# Side-chain swaps in an antibody Fv modelled against pyruvate carboxylase subunit B

The target came from *Geoglobus acetivorans* pyruvate carboxylase subunit B and may be a single domain of it: MSVYHDLKKSLEKYFEDVREGGFSYKRIEWELDNLIYPYIGNFLATGDISRDEARELFRYCEERLKEFREDL

Starting Fv: VH: QVQLVQSGAEVKKPGASVKVSCKASGYTFDALNLNWVRQAPGQGLEWMGWIFTGDGETNYAQKVQGRVTMTADTSTSTAYMDLRSLRSDDTAVYYCARIYVSPSEDAGIKMDVWGQGTTVTVSS VL: DIVMTQTPLSLSVTPGQPASISCKSSQSLLDSDGISMLYWYLQKPGQPPQLLIYEASNRESGVPDRFSGSGSGTDFTLKISRVEAEDVGIYYCMQHLQKTFTFGQGTKVEIK

Folding the sequences together gives this model.
Amino acid sequence: MSVYHDLKKSLEKYFEDVREGGFSYKRIEWELDNLIYPYIGNFLATGDISRDEARELFRYCEERLKEFREDL
Amino acid sequence: QVQLVQSGAEVKKPGASVKVSCKASGYTFDALNLNWVRQAPGQGLEWMGWIFTGDGETNYAQKVQGRVTMTADTSTSTAYMDLRSLRSDDTAVYYCARIYVSPSEDAGIKMDVWGQGTTVTVSS
Amino acid sequence: DIVMTQTPLSLSVTPGQPASISCKSSQSLLDSDGISMLYWYLQKPGQPPQLLIYEASNRESGVPDRFSGSGSGTDFTLKISRVEAEDVGIYYCMQHLQKTFTFGQGTKVEIK
Repeated sequence: MSVYHDLKKSLEKYFEDVREGGFSYKRIEWELDNLIYPYIGNFLATGDISRDEARELFRYCEERLKEFREDL
Repeated sequence: QVQLVQSGAEVKKPGASVKVSCKASGYTFDALNLNWVRQAPGQGLEWMGWIFTGDGETNYAQKVQGRVTMTADTSTSTAYMDLRSLRSDDTAVYYCARIYVSPSEDAGIKMDVWGQGTTVTVSS
Repeated sequence: DIVMTQTPLSLSVTPGQPASISCKSSQSLLDSDGISMLYWYLQKPGQPPQLLIYEASNRESGVPDRFSGSGSGTDFTLKISRVEAEDVGIYYCMQHLQKTFTFGQGTKVEIK
């Protein structure tokens, strides 16, 4: 129903897809910085999500990104 | 880095229309929240509206509601502001400017990158 | 509509001296998170506006630390601790609450 929940589900799908596709940490980081974070931010700027909701989505993405750093 | 490059100066007669373009580079256009702001000679800045290029949502200032249409063409990364039924008091420099939200803990909202401006002159 | 009122409208400053510009809004600019949605811009002659301060007190990257913003709710101040020749131009406050934007009338700052 809410824009926040729709975004959250899209992000869950995104991370599922990049994990199955074997994407590198660097590629995922680039997509977050250049595609996903700007997209989330615009929903905050239009007032469709709250600042706390935007922070939660950004935090979710950063936590998921850390999972791809296990390669030493 | 993001750049916004606008179309060239226009001279129009009252009653005509003008379409100003704003081309984005260095950023995905599909996620661009773009504002249009104008400035009449010797006057201050006046917000005209915004478009979110991701879904085409628009919000127009009341003063220009009904005369303005803001659109985007994702294939060329270009946004457009079409102002109709021009009057002499529409003479101004027209700017596009993007909204950016920092993905840090502050989630700060700012209008940080502006186009160079497009002069539109409406004269009889 | 939110009305933004700047004072003074013109300011003549001796180089190296401080300057202060006031911006008052007709209603509170606090968003639901308690952030004042108030912005300061400088428009140098012949240039588009450039962002100085966002959300009342945050200095934009690359802006010298002699610029500072303060205030909350309805009353805001931009201070320049030591005015330099490059600071000449028109300063605008702007609000961004409830999906809209409104600018103040501008304050022209010049060196005497």

The site was mostly helical, with a largely uncharged stretch from Tyr37 to Thr46, a loop bearing Asp48, and then Arg51, Arg55 and Phe58. Binder residues are labelled heavy or light and numbered sequentially along each chain; unlabelled residues are the target's. All structures and binding outcomes were predicted in silico, not measured. Each mutant was compared with its parent, the best design up to that point.

## 1. Heavy T28Y and A31M

In this mutant, predicted recognition of the target was about unchanged. In CDR-H1, heavy Tyr28 lay against Trp30, Asn34 and Leu35, whereas threonine had only grazed the last two. Heavy Met31 lost alanine's packing on Pro38, which heavy Leu32 took up. Neither swap was kept.

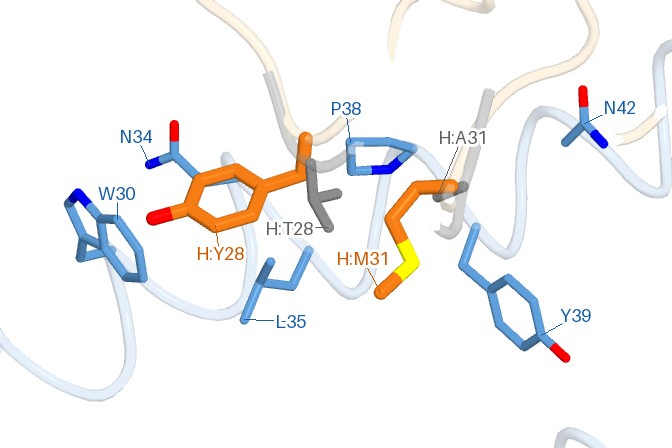
Heavy T28Y and A31M near Trp30, Asn34, Leu35 and Pro38, with old side chains gray, new ones orange and target residues blue. The close-ups each come from a single predicted structure, whose polar contacts are dashed; the text follows the consensus of the predictions, so the two can differ.

## 2. Heavy P103I and light K99H

Applied together, these swaps were predicted to be detrimental to binding. Heavy Pro103 had rested on Tyr37 and Phe58, while light Lys99 had touched Thr46 and formed a salt bridge with Asp48. The mutant could not be placed reliably, so its contacts were unknown. Losing either proline's rigidity or lysine's charge could have been responsible, and the parent was retained.

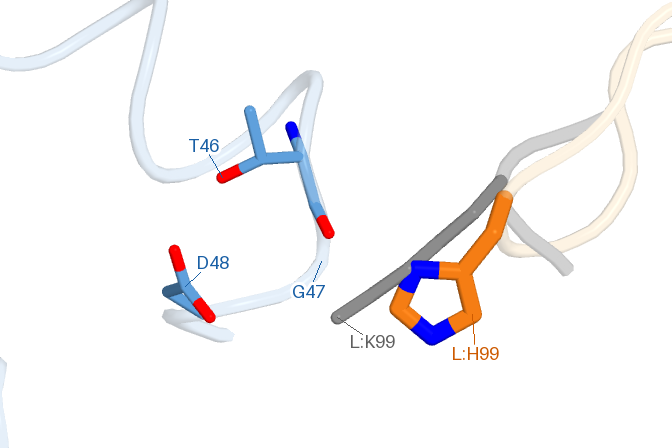
Light K99H laid onto the parent's pose, near Thr46, Gly47 and Asp48.

## 3. Heavy A107W

The model indicated that this swap greatly strengthened the interface. Heavy Ala107, in CDR-H3, had offered only a backbone hydrogen bond to Arg51. Tryptophan packed against Tyr37, Ile40, Gly41, Leu44, Arg51, Ala54, Arg55 and Phe58, suggesting that its broad ring filled a hydrophobic hollow left vacant by alanine.

Heavy Asp106 also gained a salt bridge to Arg55, while heavy Glu105 lost its backbone bond to that residue and heavy Val101 left Phe58. The mutant became the parent.

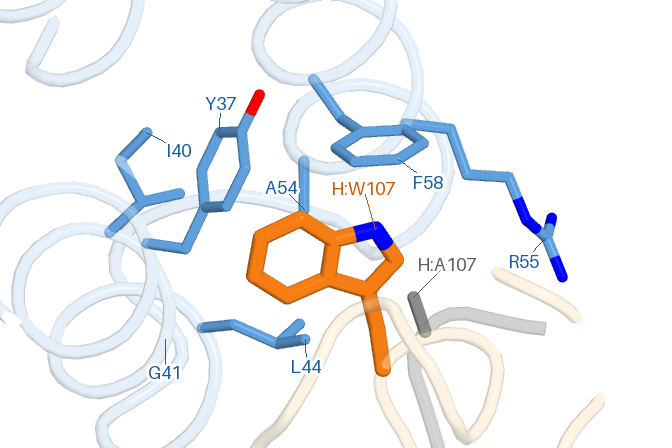
Heavy A107W among Tyr37, Ile40, Gly41, Leu44, Ala54, Arg55 and Phe58.

## 4. Heavy F29S and light D31N

In this double mutant, predicted recognition was better. Heavy Phe29 had made no stable contact, whereas serine hydrogen-bonded to the backbone of Asn34, and heavy Thr28 gained a bond to the same residue. Light Asp31 had by now only brushed Arg51, and asparagine made no lasting contact. The new polar bonds may explain the gain, but the swaps were not tested separately. Both were carried forward.

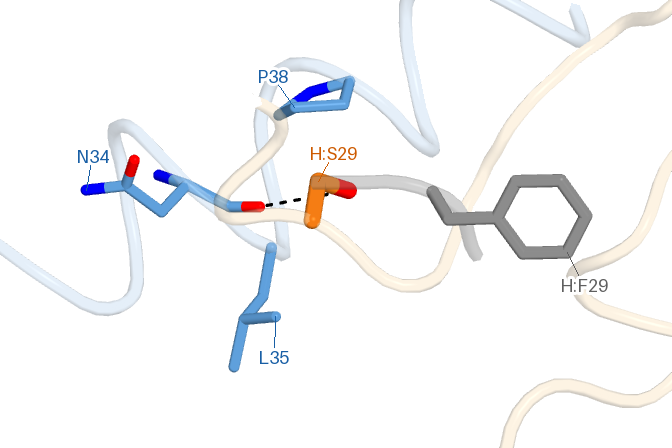
Heavy F29S near Asn34, Leu35 and Pro38, with the old binder laid onto the new pose.

## 5. Heavy P103F

Applied to this parent, the swap was predicted to impair binding. Heavy Phe103 kept proline's contacts with Tyr37 and Phe58 and added Gly41. However, heavy Trp107 lost Tyr37 and Ile40, and the bridge from heavy Asp106 to Arg55 broke. The larger ring probably disturbed its CDR-H3 neighbours, at a cost that new contacts elsewhere did not repay. Proline stayed.

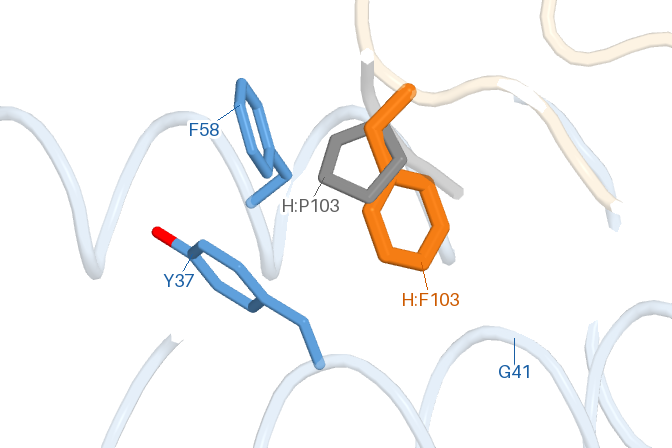
Heavy P103F beside Tyr37, Gly41 and Phe58.

## 6. Heavy T28I and F52L

According to the model, this pair left the interface about as strong. Heavy Ile28 gave up threonine's hydrogen bond to Asn34 but packed on it and on Trp30. In CDR-H2, heavy Leu52 touched Asn42 and Thr46, where phenylalanine had touched Tyr39 and Asn42. Heavy Ala31 replaced heavy Asn33 as a hydrogen-bond partner of Asn42. These exchanges apparently balanced, and neither swap was adopted.

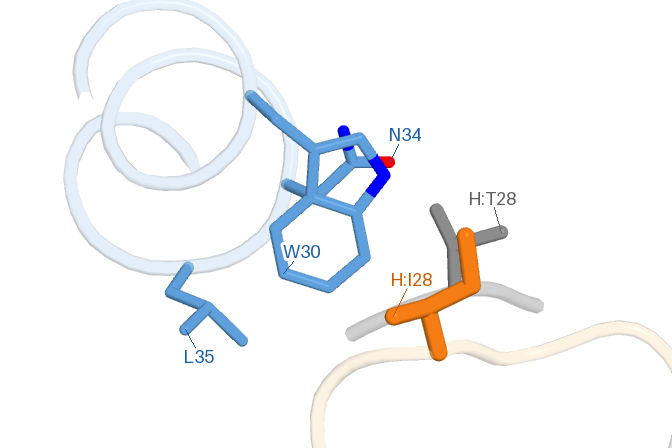
Heavy T28I near Trp30, Asn34 and Leu35.

## 7. Heavy G108P

In the G108P mutant, predicted recognition improved. Both residues merely grazed Arg51, and heavy Trp107 lost its contact with Tyr37, so the contacts did not explain the gain. Proline restricts the backbone far more than glycine and may have held CDR-H3 in a suitable shape. This mutant became the parent.

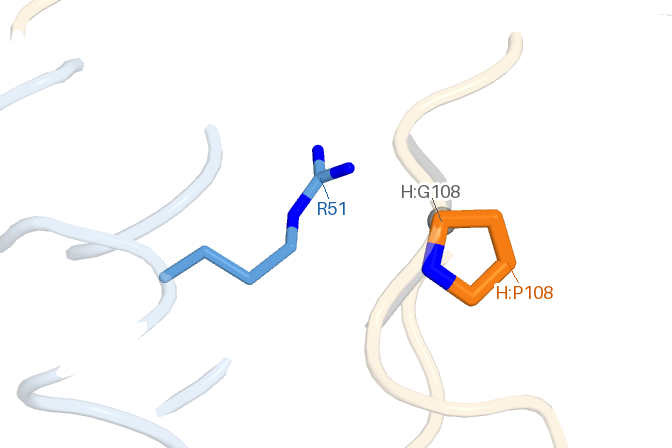
Heavy G108P near Arg51.

## 8. Heavy L32N

This swap was predicted to be neutral for binding. Neither leucine nor asparagine made steady contact with the target from this CDR-H1 position, which probably explains why the change in polarity mattered little. The parent was unchanged.

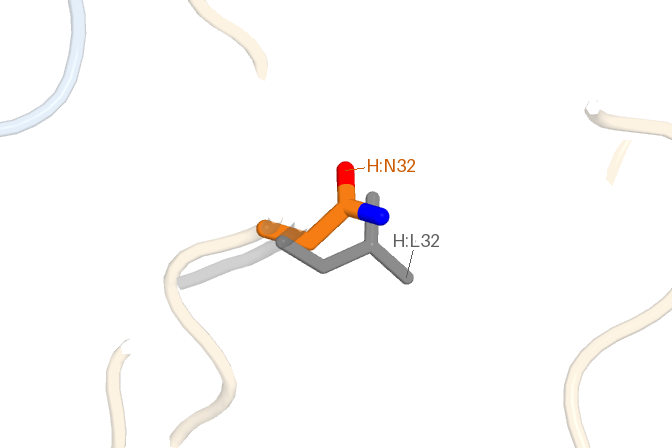
Heavy L32N, with no target residue close enough to be drawn.

## 9. Heavy S29F and W107L

The model indicated that these swaps severely weakened the interface. Restoring heavy Phe29 removed the hydrogen bond to the Asn34 backbone. Heavy Leu107 kept the backbone bond to Arg51 and packed on Leu44, Arg51 and Phe58, but lost tryptophan's contacts with Ile40, Gly41, Ala54 and Arg55. Heavy Asp106 also lost its salt bridge. This mutant alone could not apportion the loss between the swaps, and both were discarded.

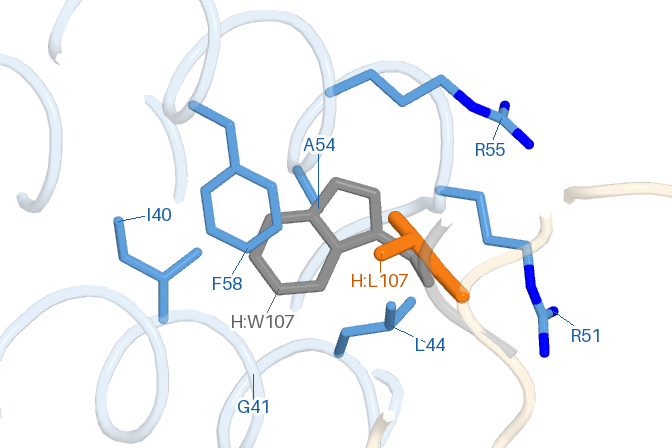
Heavy W107L among Ile40, Gly41, Leu44, Arg51, Ala54, Arg55 and Phe58.

## 10. Heavy V101M

In the V101M mutant, predicted recognition was poorer. Heavy Val101 had sat against Gly41 and Leu44, whereas methionine touched Gly41 and Asn42. A compact, branched side chain may fit the flat helix surface at Gly41 better than a long, flexible one. Valine was retained.

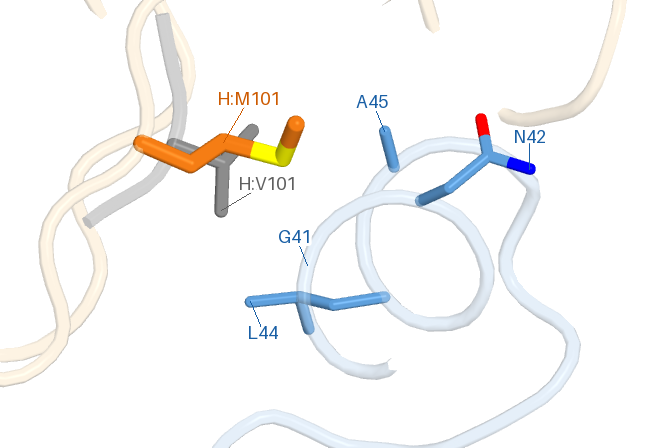
Heavy V101M near Gly41, Asn42, Leu44 and Ala45.

## 11. Heavy D55Y

Applied to this binder, D55Y was predicted to make little difference to binding. Heavy Asp55, in CDR-H2, had packed on Tyr39 and hydrogen-bonded to it. Tyrosine spread over Tyr39, Asn42 and Phe43 and bonded to Thr46 instead. Meanwhile, heavy Ser29 lost its bond to Asn34 and heavy Glu57 approached the like-charged Asp48, possibly offsetting the added packing. The swap was not kept.

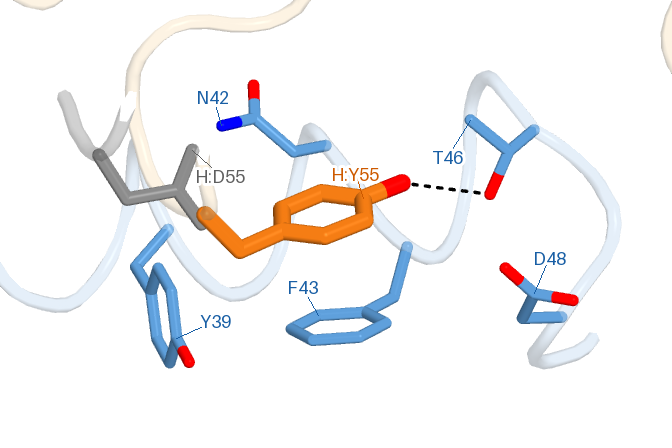
Heavy D55Y near Tyr39, Asn42, Phe43, Thr46 and Asp48.

## 12. Heavy P108W

In the model, this swap greatly weakened the interface. Tryptophan, like proline, scarcely reached Arg51. Heavy Glu105 gained contacts with Arg55 and Arg59, but heavy Asp106 lost its bridge to Arg55 and heavy Ile109 left Ala45. The position seemed to act through loop shape, with bulk unsettling the neighbours while burying little itself. Proline remained.

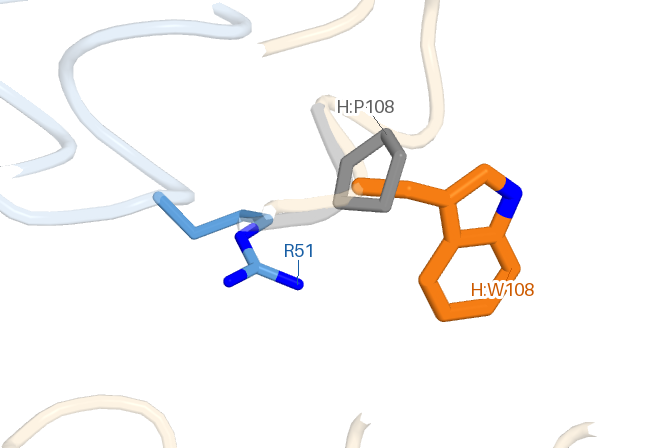
Heavy P108W near Arg51.

## 13. Light I35L

In the I35L mutant, predicted recognition was intact. Both isomers packed against Arg51 from CDR-L1, and nothing else shifted, suggesting that this contact was insensitive to where the side chain branched. Isoleucine was retained.

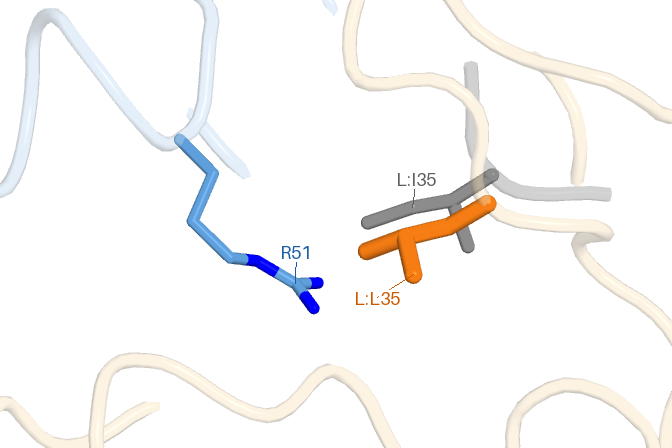
Light I35L beside Arg51.

## 14. Heavy V101I

This swap was predicted to be roughly neutral for binding. Isoleucine kept valine's contact with Gly41 but not with Leu44. Heavy Trp107 gained a hydrogen bond to the Ala54 backbone, while light Lys99 lost its bridge to Asp48. Methionine had also lost Leu44 yet fared worse, so the β-branched shape shared by valine and isoleucine may have mattered more than that contact. The parent stood.

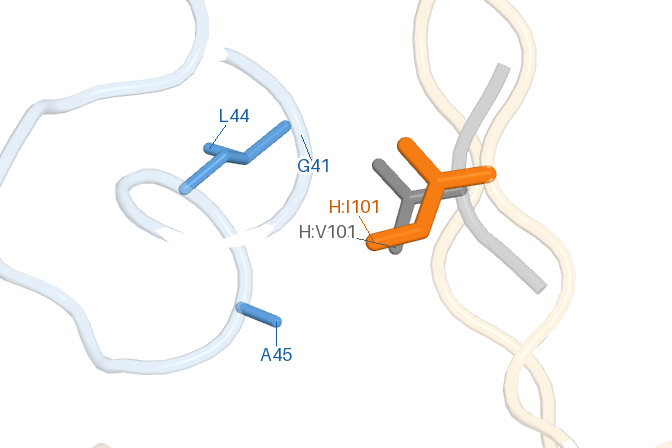
Heavy V101I near Gly41, Leu44 and Ala45.

## 15. Heavy I109M

The model indicated a much weaker interface with I109M. Methionine packed on Leu44 and Ala45, just as isoleucine had. Light Lys99 left Thr46 and heavy Glu57 neared Asp48, but both shifts had also accompanied the neutral heavy D55Y, so the contacts did not account for so large a loss. Isoleucine's stiffer, branched side chain may have fitted more snugly, and it was kept.

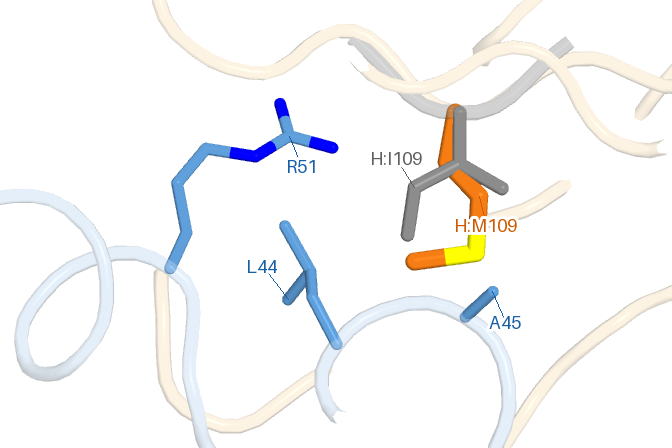
Heavy I109M near Leu44, Ala45 and Arg51.

## 16. Heavy W107L

In this single mutant, predicted recognition was far poorer. Leucine still reached Leu44, Arg51, Ala54, Arg55 and Phe58 and kept the backbone bond to Arg51, but it no longer touched Ile40 or Gly41. Heavy Asp106 and heavy Ser29 lost their links to Arg55 and Asn34, respectively. The swap was thus costly even without heavy S29F, suggesting that a medium-sized hydrophobe could not fill the hollow. Tryptophan was retained.

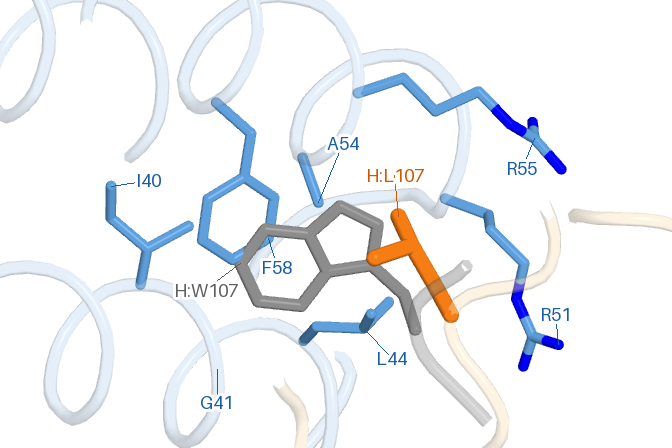
Heavy W107L among Ile40, Gly41, Leu44, Arg51, Ala54, Arg55 and Phe58.

## Final design and what the target favored

The best design was mutant 7, carrying heavy F29S, A107W and G108P and light D31N. Its interface was modelled with confidence, and it was predicted to bind far better than the starting Fv.

Final Fv: VH: QVQLVQSGAEVKKPGASVKVSCKASGYTSDALNLNWVRQAPGQGLEWMGWIFTGDGETNYAQKVQGRVTMTADTSTSTAYMDLRSLRSDDTAVYYCARIYVSPSEDWPIKMDVWGQGTTVTVSS VL: DIVMTQTPLSLSVTPGQPASISCKSSQSLLNSDGISMLYWYLQKPGQPPQLLIYEASNRESGVPDRFSGSGSGTDFTLKISRVEAEDVGIYYCMQHLQKTFTFGQGTKVEIK

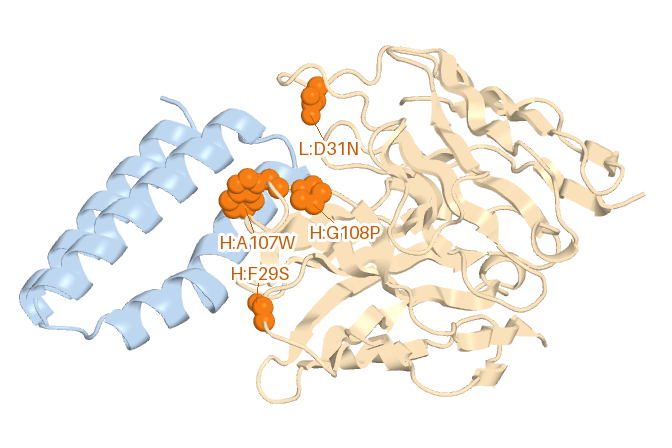
The final complex, with the target pale blue, the binder pale orange and side chains that differ from the start as orange spheres.

The predictions chiefly favored a large aromatic side chain at heavy 107, where tryptophan spanned the surface from Ile40 and Gly41 to Arg55 and Phe58. Around it, they favored proline at heavy 103 and 108, valine or isoleucine at heavy 101 against Gly41, and isoleucine at heavy 109 against Leu44 and Ala45.

Polar contacts ringed this core. Heavy Asp106 paired with Arg55, light Glu55 with Arg51 and light Lys99 with Asp48, although none of these binder residues was swapped alone. Heavy Ser29, which bonded to Asn34, was favored jointly with light Asn31. The swaps tried at heavy 28, 31, 32, 52 and 55 and light 35 were tolerated without net gain.

The predictions argued against leucine or alanine at heavy 107, aromatic bulk at heavy 103 or 108, and methionine at heavy 101 or 109.